Interviewer: Which surface of the bacterial flagellar protein FlbD does this antibody Fv cover? These are the starting sequences.

Target: MIALTRLNGTKYYLNADLIVTVEGTPDTVISLTNGTKFVVKDRPEEVVHLIIEYQKLVHNTAKELVRGE

Starting design: VH: QVHLVQSGSELKKPGASVKVSCKASGYDFTDRAIKWVRQAPGQGLEWMGWIFPKVGKPAYAQGFTGRFVFSLDTSVDTAFLEISSLKTEDTGIYYCATQETWIYPDDDDRDVLEAVWGRGTLVTVSS VL: QSVLTQPPSASGTPGQSVNISCSGSSSNIGGYDRYWYQQLPGTAPKLLIYRNNKRPSGVPDRFSGSKSDTSASLAISGLRSEDEADYYCATFDDFGGDDLFGGGTKLTVL

Designer: It covers the target strand from Gly35 to Val39 and nearby loops. Heavy CDR3 pairs with that strand through backbone hydrogen bonds and reaches target Arg6, Leu7 and Tyr12. All structures and outcomes here are computed, not measured. Numbering is sequential along each chain; antibody residues are labelled heavy or light, and the rest are the target's.

Interviewer: Does heavy I103M/P105G hurt or help binding?

Designer: It is predicted to hurt. Heavy Ile103 rests against Thr36 and Phe38, while heavy Pro105 touches Tyr12 and Phe38 and hydrogen-bonds through its backbone to Arg6. The variant has no reliable pose. Both replacements add flexibility, which may unsettle the loop.

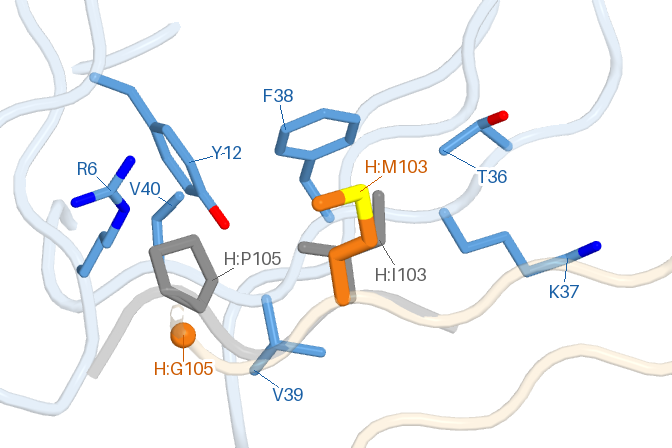
Heavy I103M/P105G near target Arg6, Tyr12 and Phe38, with old side chains gray, new ones orange and target residues blue. Dashes in these pictures mark polar contacts in a single prediction; the text counts only contacts that most of the models share.

Interviewer: Is heavy I103M/D106L likely to be harmful?

Designer: Yes, likely very harmful. Heavy Asp106 lies against Arg6 and Leu7 and hydrogen-bonds to the Leu7 backbone. A leucine side chain cannot make that bond, though the variant's placement is too uncertain to confirm a cause.

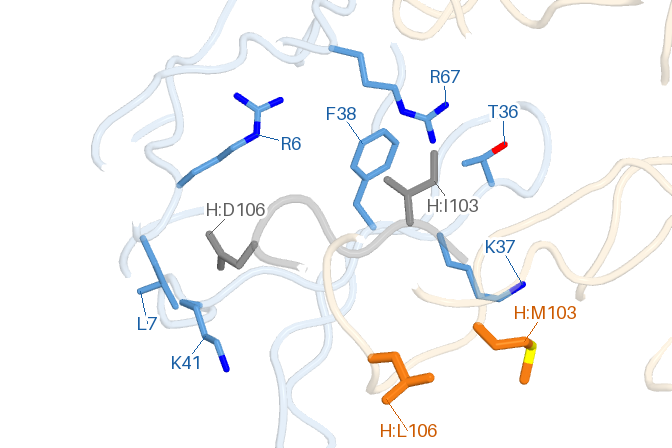
Heavy I103M/D106L laid onto the earlier pose, near target Arg6, Leu7 and Phe38.

Interviewer: Should heavy F52W/P105V be considered a downgrade?

Designer: Yes, a large predicted downgrade. Heavy Phe52 sits against Thr33 and Gly35, where tryptophan may be too bulky, and valine lacks the backbone constraint of heavy Pro105. Without a dependable pose, both explanations are guesses.

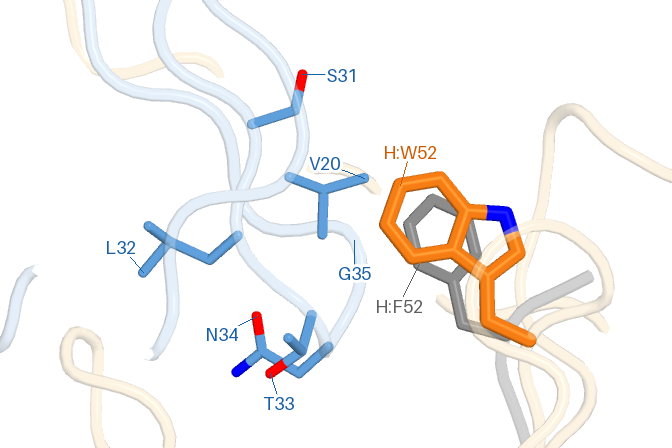
Heavy F52W near target Thr33, Asn34 and Gly35.

Interviewer: Is heavy Y104M with light Y35G/F95S harmful or helpful to the complex?

Designer: Very harmful, as modelled. Beforehand, heavy Tyr104 leans on Val39, light Phe95 grazes Leu18, and light Tyr35 has no consistent target contact. Removing three rings might weaken the antibody's own packing, but the new contacts cannot be resolved.

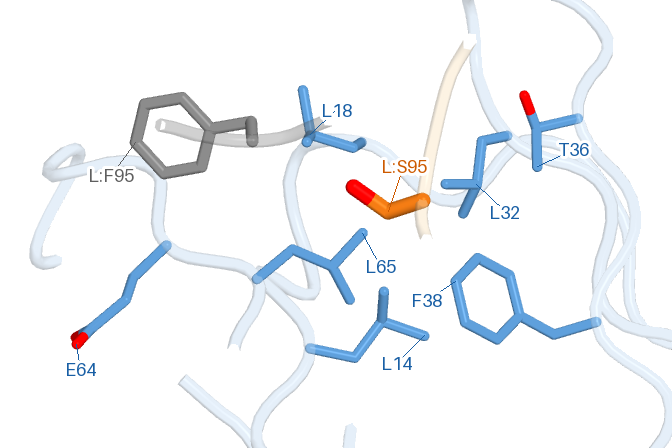
Light F95S laid onto the earlier pose, near target Leu14, Leu18 and Leu32.

Interviewer: Tighter or looser binding after heavy T101I with light G96N?

Designer: Tighter in the prediction, making this the current lead. Heavy Ile101 keeps the Thr36 contact and the backbone bond to Lys37. Light Asn96 brushes Leu18 where glycine brushed Asn34, while heavy Trp50 loses Asn34 and heavy Val55 loses Thr33. Isoleucine retains threonine's strand-friendly branching and adds nonpolar surface, which may help, but neither replacement is tested alone.

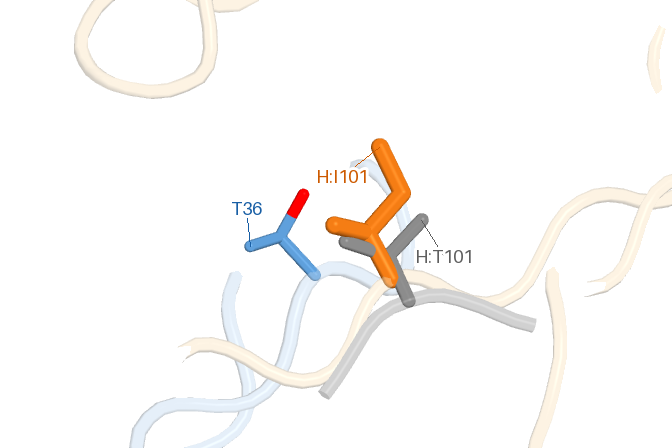
Heavy T101I beside target Thr36.

Interviewer: Does heavy A115I with light F95D hurt or help?

Designer: It is predicted to help, and both carry forward. Heavy 115 has no lasting target contact either way, and light 95 trades faint contacts with Asn15 and Leu18 for faint ones with Met1 and Asn15. The pose shifts, bringing heavy Ala33 and heavy Trp50 onto Asn34 and light Phe92 onto Leu18, so the benefit may be indirect.

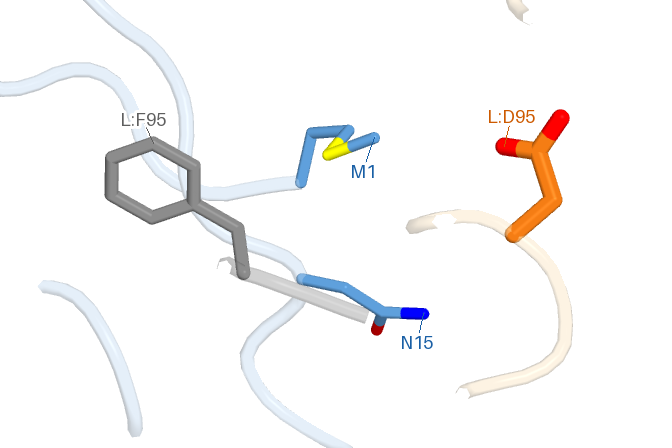
Light F95D near target Met1 and Asn15, with the old binder laid onto the new pose.

Interviewer: Is heavy V55I with light F92Y likely to be harmful?

Designer: Yes, likely very harmful. Light Tyr92 keeps the ring's contacts with Leu18 and Asn34 and adds a hydrogen bond to Thr33. However, heavy Ile55 only skims Val20, where valine sits snugly in the current lead, and heavy Phe52 loses Gly35. The new bond apparently cannot offset the lost packing.

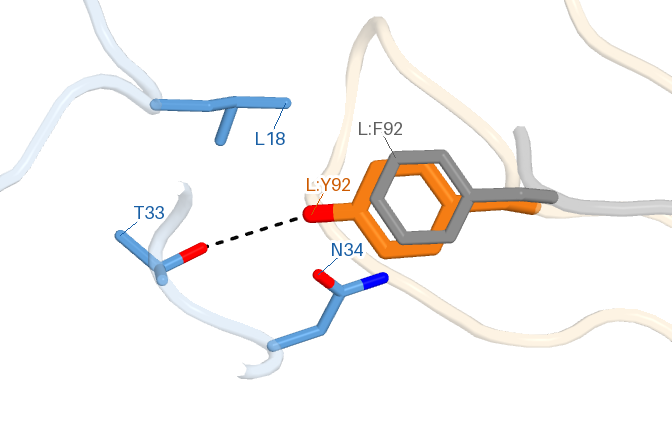
Light F92Y beside target Leu18, Thr33 and Asn34.

Interviewer: Is heavy F52N/L113V with light D94I a downgrade?

Designer: No, a computed upgrade, and it becomes the current lead. Heavy Asn52 exchanges ring packing at Thr33 and Gly35 for a hydrogen bond to the Thr33 backbone. Light Ile94 keeps its backbone bond to Asn15 and adds a nonpolar contact with Met1. Heavy 113 still has no regular target partner. Either new interaction could contribute.

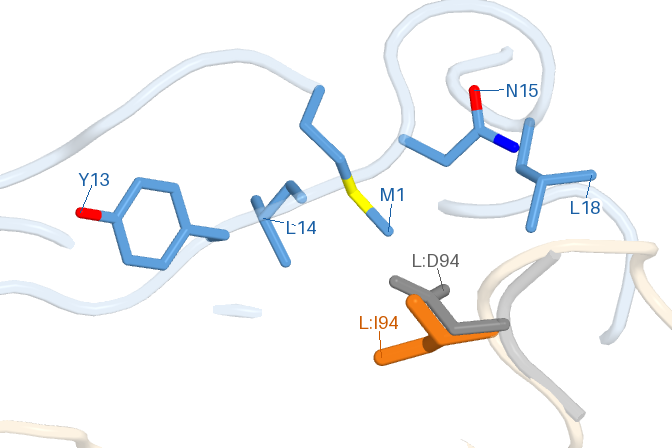
Light D94I near target Met1, Asn15 and Leu18.

Interviewer: Is heavy I103M with light D95Y harmful or helpful?

Designer: Strongly harmful in the model. Heavy Met103 preserves the strand pairing and Phe38 contact, and light Tyr95 keeps its backbone bond to Asn15 while gaining Met1. Yet heavy Pro105 loses its Arg6 bond and Tyr12 contact, suggesting a disturbance further along the loop.

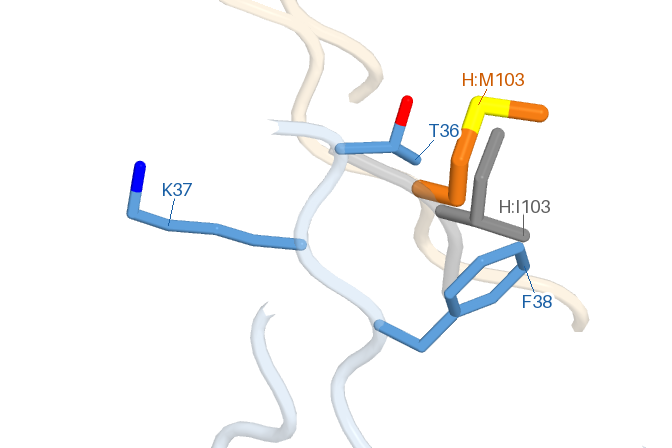
Heavy I103M beside target Thr36, Lys37 and Phe38.

Interviewer: Tighter or looser after heavy I101F/Y104F with light F92V?

Designer: Much looser, by prediction. Both heavy positions keep their contacts, and heavy Trp50 gains Thr33. Light Val92, however, loses Leu18 and Asn34. Valine may be too short to bridge them, though this round cannot separate the three replacements.

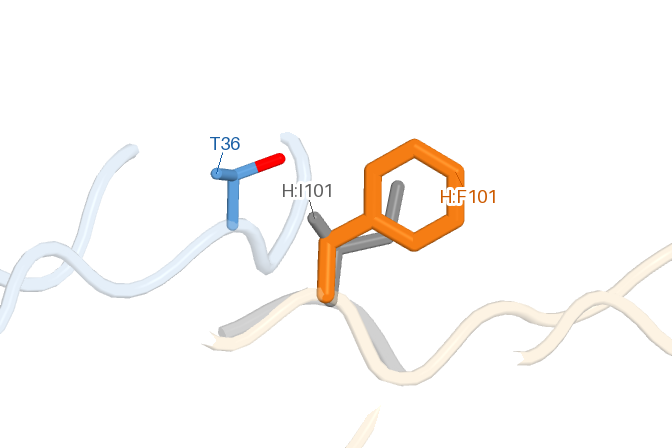
Heavy I101F beside target Thr36.

Interviewer: Does heavy I101N/D106Q hurt or help?

Designer: It is expected to hurt badly. Heavy Asn101 adds a hydrogen bond to Thr36, but heavy Gln106 leaves Arg6 and bonds to the backbone of Thr5 instead of Leu7. Heavy Pro105 also loses its Arg6 bond. A longer, neutral side chain may suit this spot beside an arginine less well than aspartate.

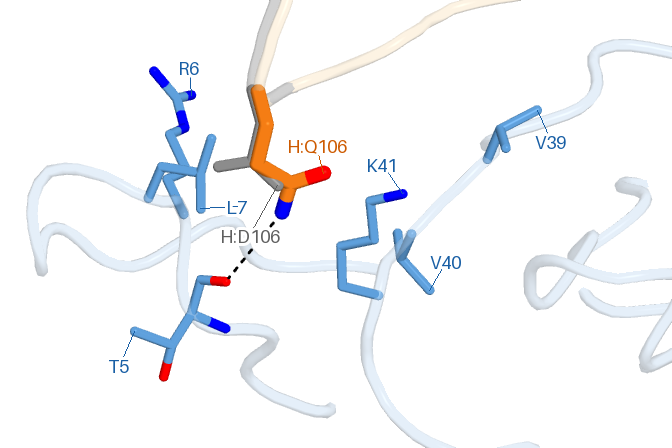
Heavy D106Q near target Thr5, Arg6 and Leu7.

Interviewer: Is heavy I101L with light I94G likely to be harmful?

Designer: Yes, likely very harmful. Leucine moves the branch point of the side chain facing Thr36, and glycine removes the one touching Met1. Either could matter, but no trustworthy pose emerges to show how.

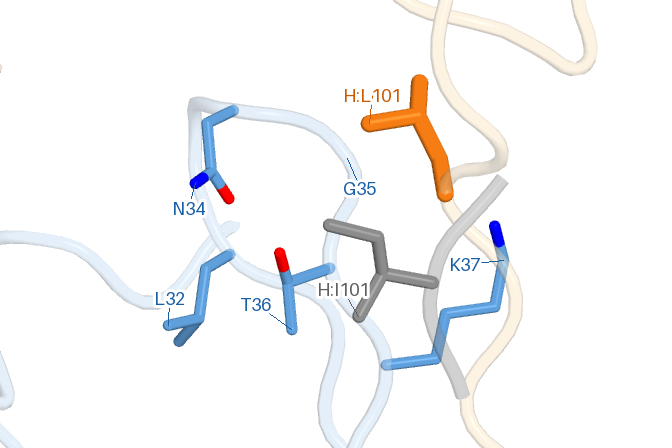
Heavy I101L laid onto the earlier pose, near target Gly35, Thr36 and Lys37.

Interviewer: Would heavy I103V/D106N be a downgrade from the current lead?

Designer: Yes, a steep one in the prediction. Heavy Val103 still touches Phe38 and pairs with Lys37, but loses its backbone bond to Val39. Heavy Asn106 no longer holds Arg6 or Leu7, and heavy Pro105 loses its Arg6 bond. Even conservative replacements seem able to unseat this loop.

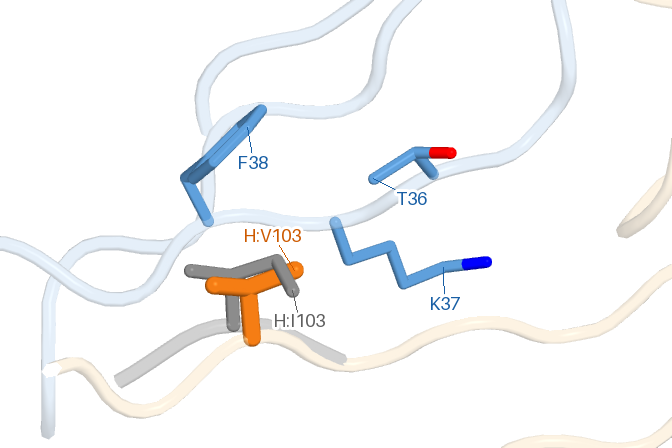
Heavy I103V beside target Thr36, Lys37 and Phe38.

Interviewer: Is heavy W102A/P105A with light D95G harmful or helpful?

Designer: Very harmful, as computed. Heavy Trp102 spreads across Val29, Lys37 and Val39, and heavy Pro105 engages Arg6 and Tyr12; the small alanines keep none of this. Light Gly95 retains its backbone bond to Asn15. The pose shifts, and a new salt bridge from heavy Arg110 to Asp27 apparently fails to compensate.

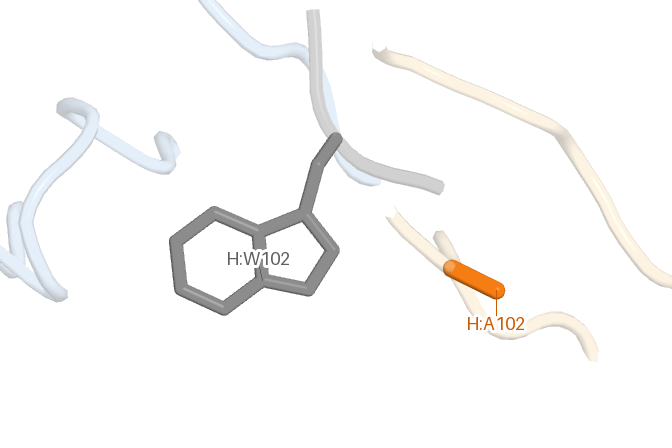
Heavy W102A, with the old binder laid onto the new pose and no target residue close enough to draw.

Interviewer: Tighter or looser after heavy D31E/I101T/D106V?

Designer: Far looser, as modelled. Heavy 31 still only grazes Lys37, and returning heavy 101 to threonine preserves its contacts. Heavy Val106 touches Leu7 but loses Arg6 and the Leu7 hydrogen bond. Heavy Pro105 now rests on Arg6 without bonding and leaves Tyr12. Losing the aspartate anchor is a plausible cause.

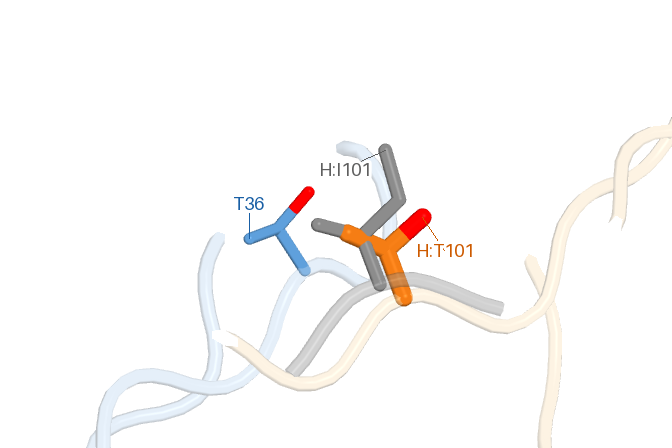
Heavy I101T beside target Thr36.

Interviewer: Does heavy I101E/P105F with light D95Q hurt or help?

Designer: It is predicted to hurt greatly. Heavy Glu101 adds a hydrogen bond to Thr36, and light Gln95 keeps its Asn15 bond. Heavy Phe105 covers Arg6, Tyr12 and Phe38, but its backbone bond moves from Arg6 to Asn8, and heavy Asp106 loses its Leu7 bond. The added bulk may misalign the loop.

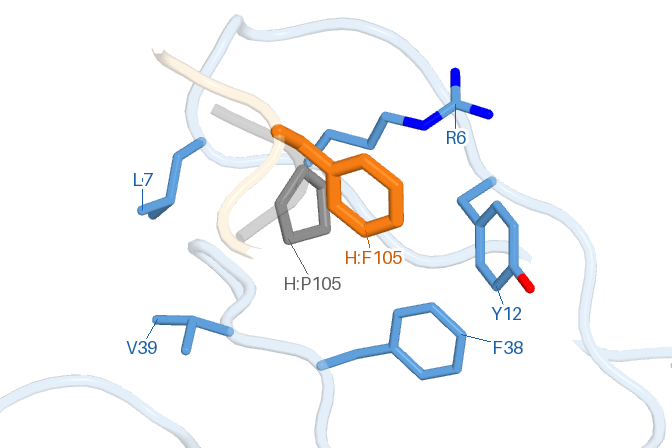
Heavy P105F near target Arg6, Tyr12 and Phe38.

Interviewer: Is heavy E100Y/I103T with light F92Y likely to be harmful?

Designer: Yes, likely very harmful. It removes the charge of heavy Glu100, now only loosely touching Lys37, and adds hydroxyls at heavy 103, facing Phe38, and light 92, facing Leu18. Those nonpolar neighbours may disfavor them, but the pose is too uncertain to tell.

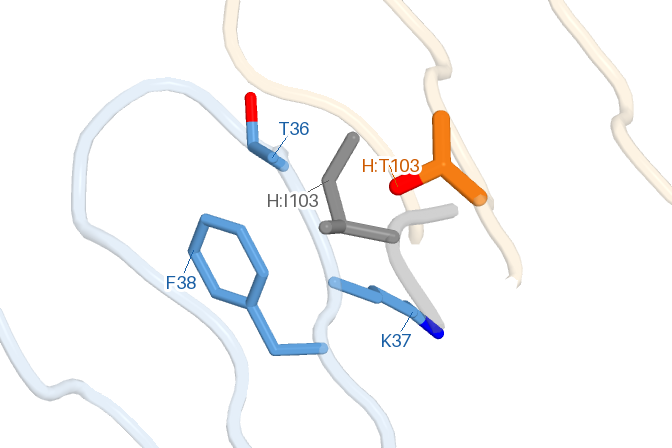
Heavy I103T beside target Thr36, Lys37 and Phe38.

Interviewer: Should heavy P105L with light D95N count as a downgrade?

Designer: Yes, a predicted downgrade. Heavy Leu105 contacts Leu4, Tyr12, Phe38 and Val40 and pairs its backbone with Leu7 and Val39, while light Asn95 engages Leu14 and Asn15. Against that, the Arg6 bond disappears, heavy Asp106 loses its Leu7 bond, heavy Ala33 leaves Asn34 and heavy Val55 leaves Val20. Richer local packing seems to cost fit elsewhere.

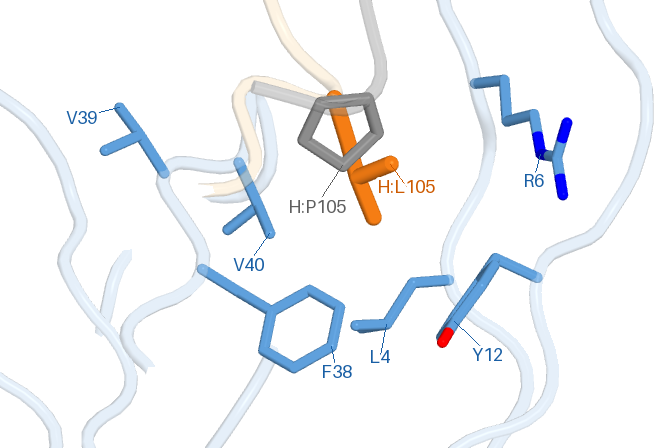
Heavy P105L near target Leu4, Tyr12, Phe38 and Val40.

Interviewer: Which design comes out best overall?

Designer: The one carrying heavy F52N/T101I/L113V/A115I and light D94I/F95D/G96N. It is predicted to bind far better than the start, with a confidently modelled interface.

Final design: VH: QVHLVQSGSELKKPGASVKVSCKASGYDFTDRAIKWVRQAPGQGLEWMGWINPKVGKPAYAQGFTGRFVFSLDTSVDTAFLEISSLKTEDTGIYYCATQEIWIYPDDDDRDVVEIVWGRGTLVTVSS VL: QSVLTQPPSASGTPGQSVNISCSGSSSNIGGYDRYWYQQLPGTAPKLLIYRNNKRPSGVPDRFSGSKSDTSASLAISGLRSEDEADYYCATFDIDNGDDLFGGGTKLTVL

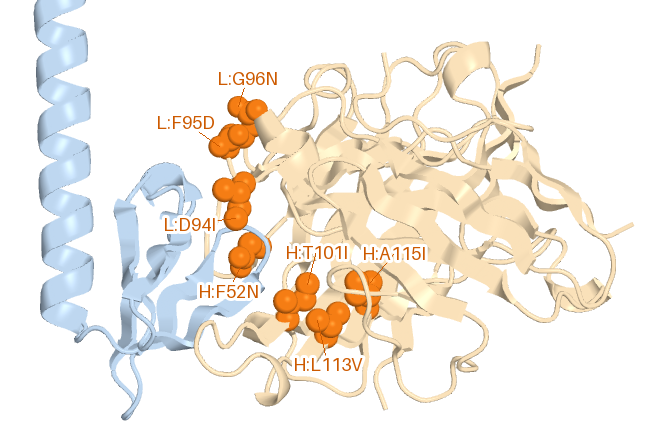
The whole final complex, with the target pale blue, the binder pale orange and side chains that differ from the start as orange spheres.

Interviewer: What does this target want from a binder?

Designer: The predictions favor a heavy CDR3 that pairs its backbone with Lys37 and Val39. That means branched, nonpolar isoleucines at heavy 101 and heavy 103 against Thr36 and Phe38, broad rings at heavy Trp102 and heavy Tyr104 over Val39, and rigid heavy Pro105 followed by short, acidic heavy Asp106 at Arg6 and Leu7.

Around that core, they favor a small hydrogen-bonding side chain at heavy 52 for Thr33, heavy Ala33 and heavy Trp50 against Asn34, and compact heavy Val55 against Val20. Light Phe92 spans Leu18 and Asn34, nonpolar light Ile94 meets Met1, and both it and light Asp95 offer backbone bonds to Asn15.

They disfavor disturbing that arrangement: every variant altering heavy 102 through 106 or light 92 fares worse, even when it gains contacts. Because the replacements always come in groups, each single-position preference remains an inference.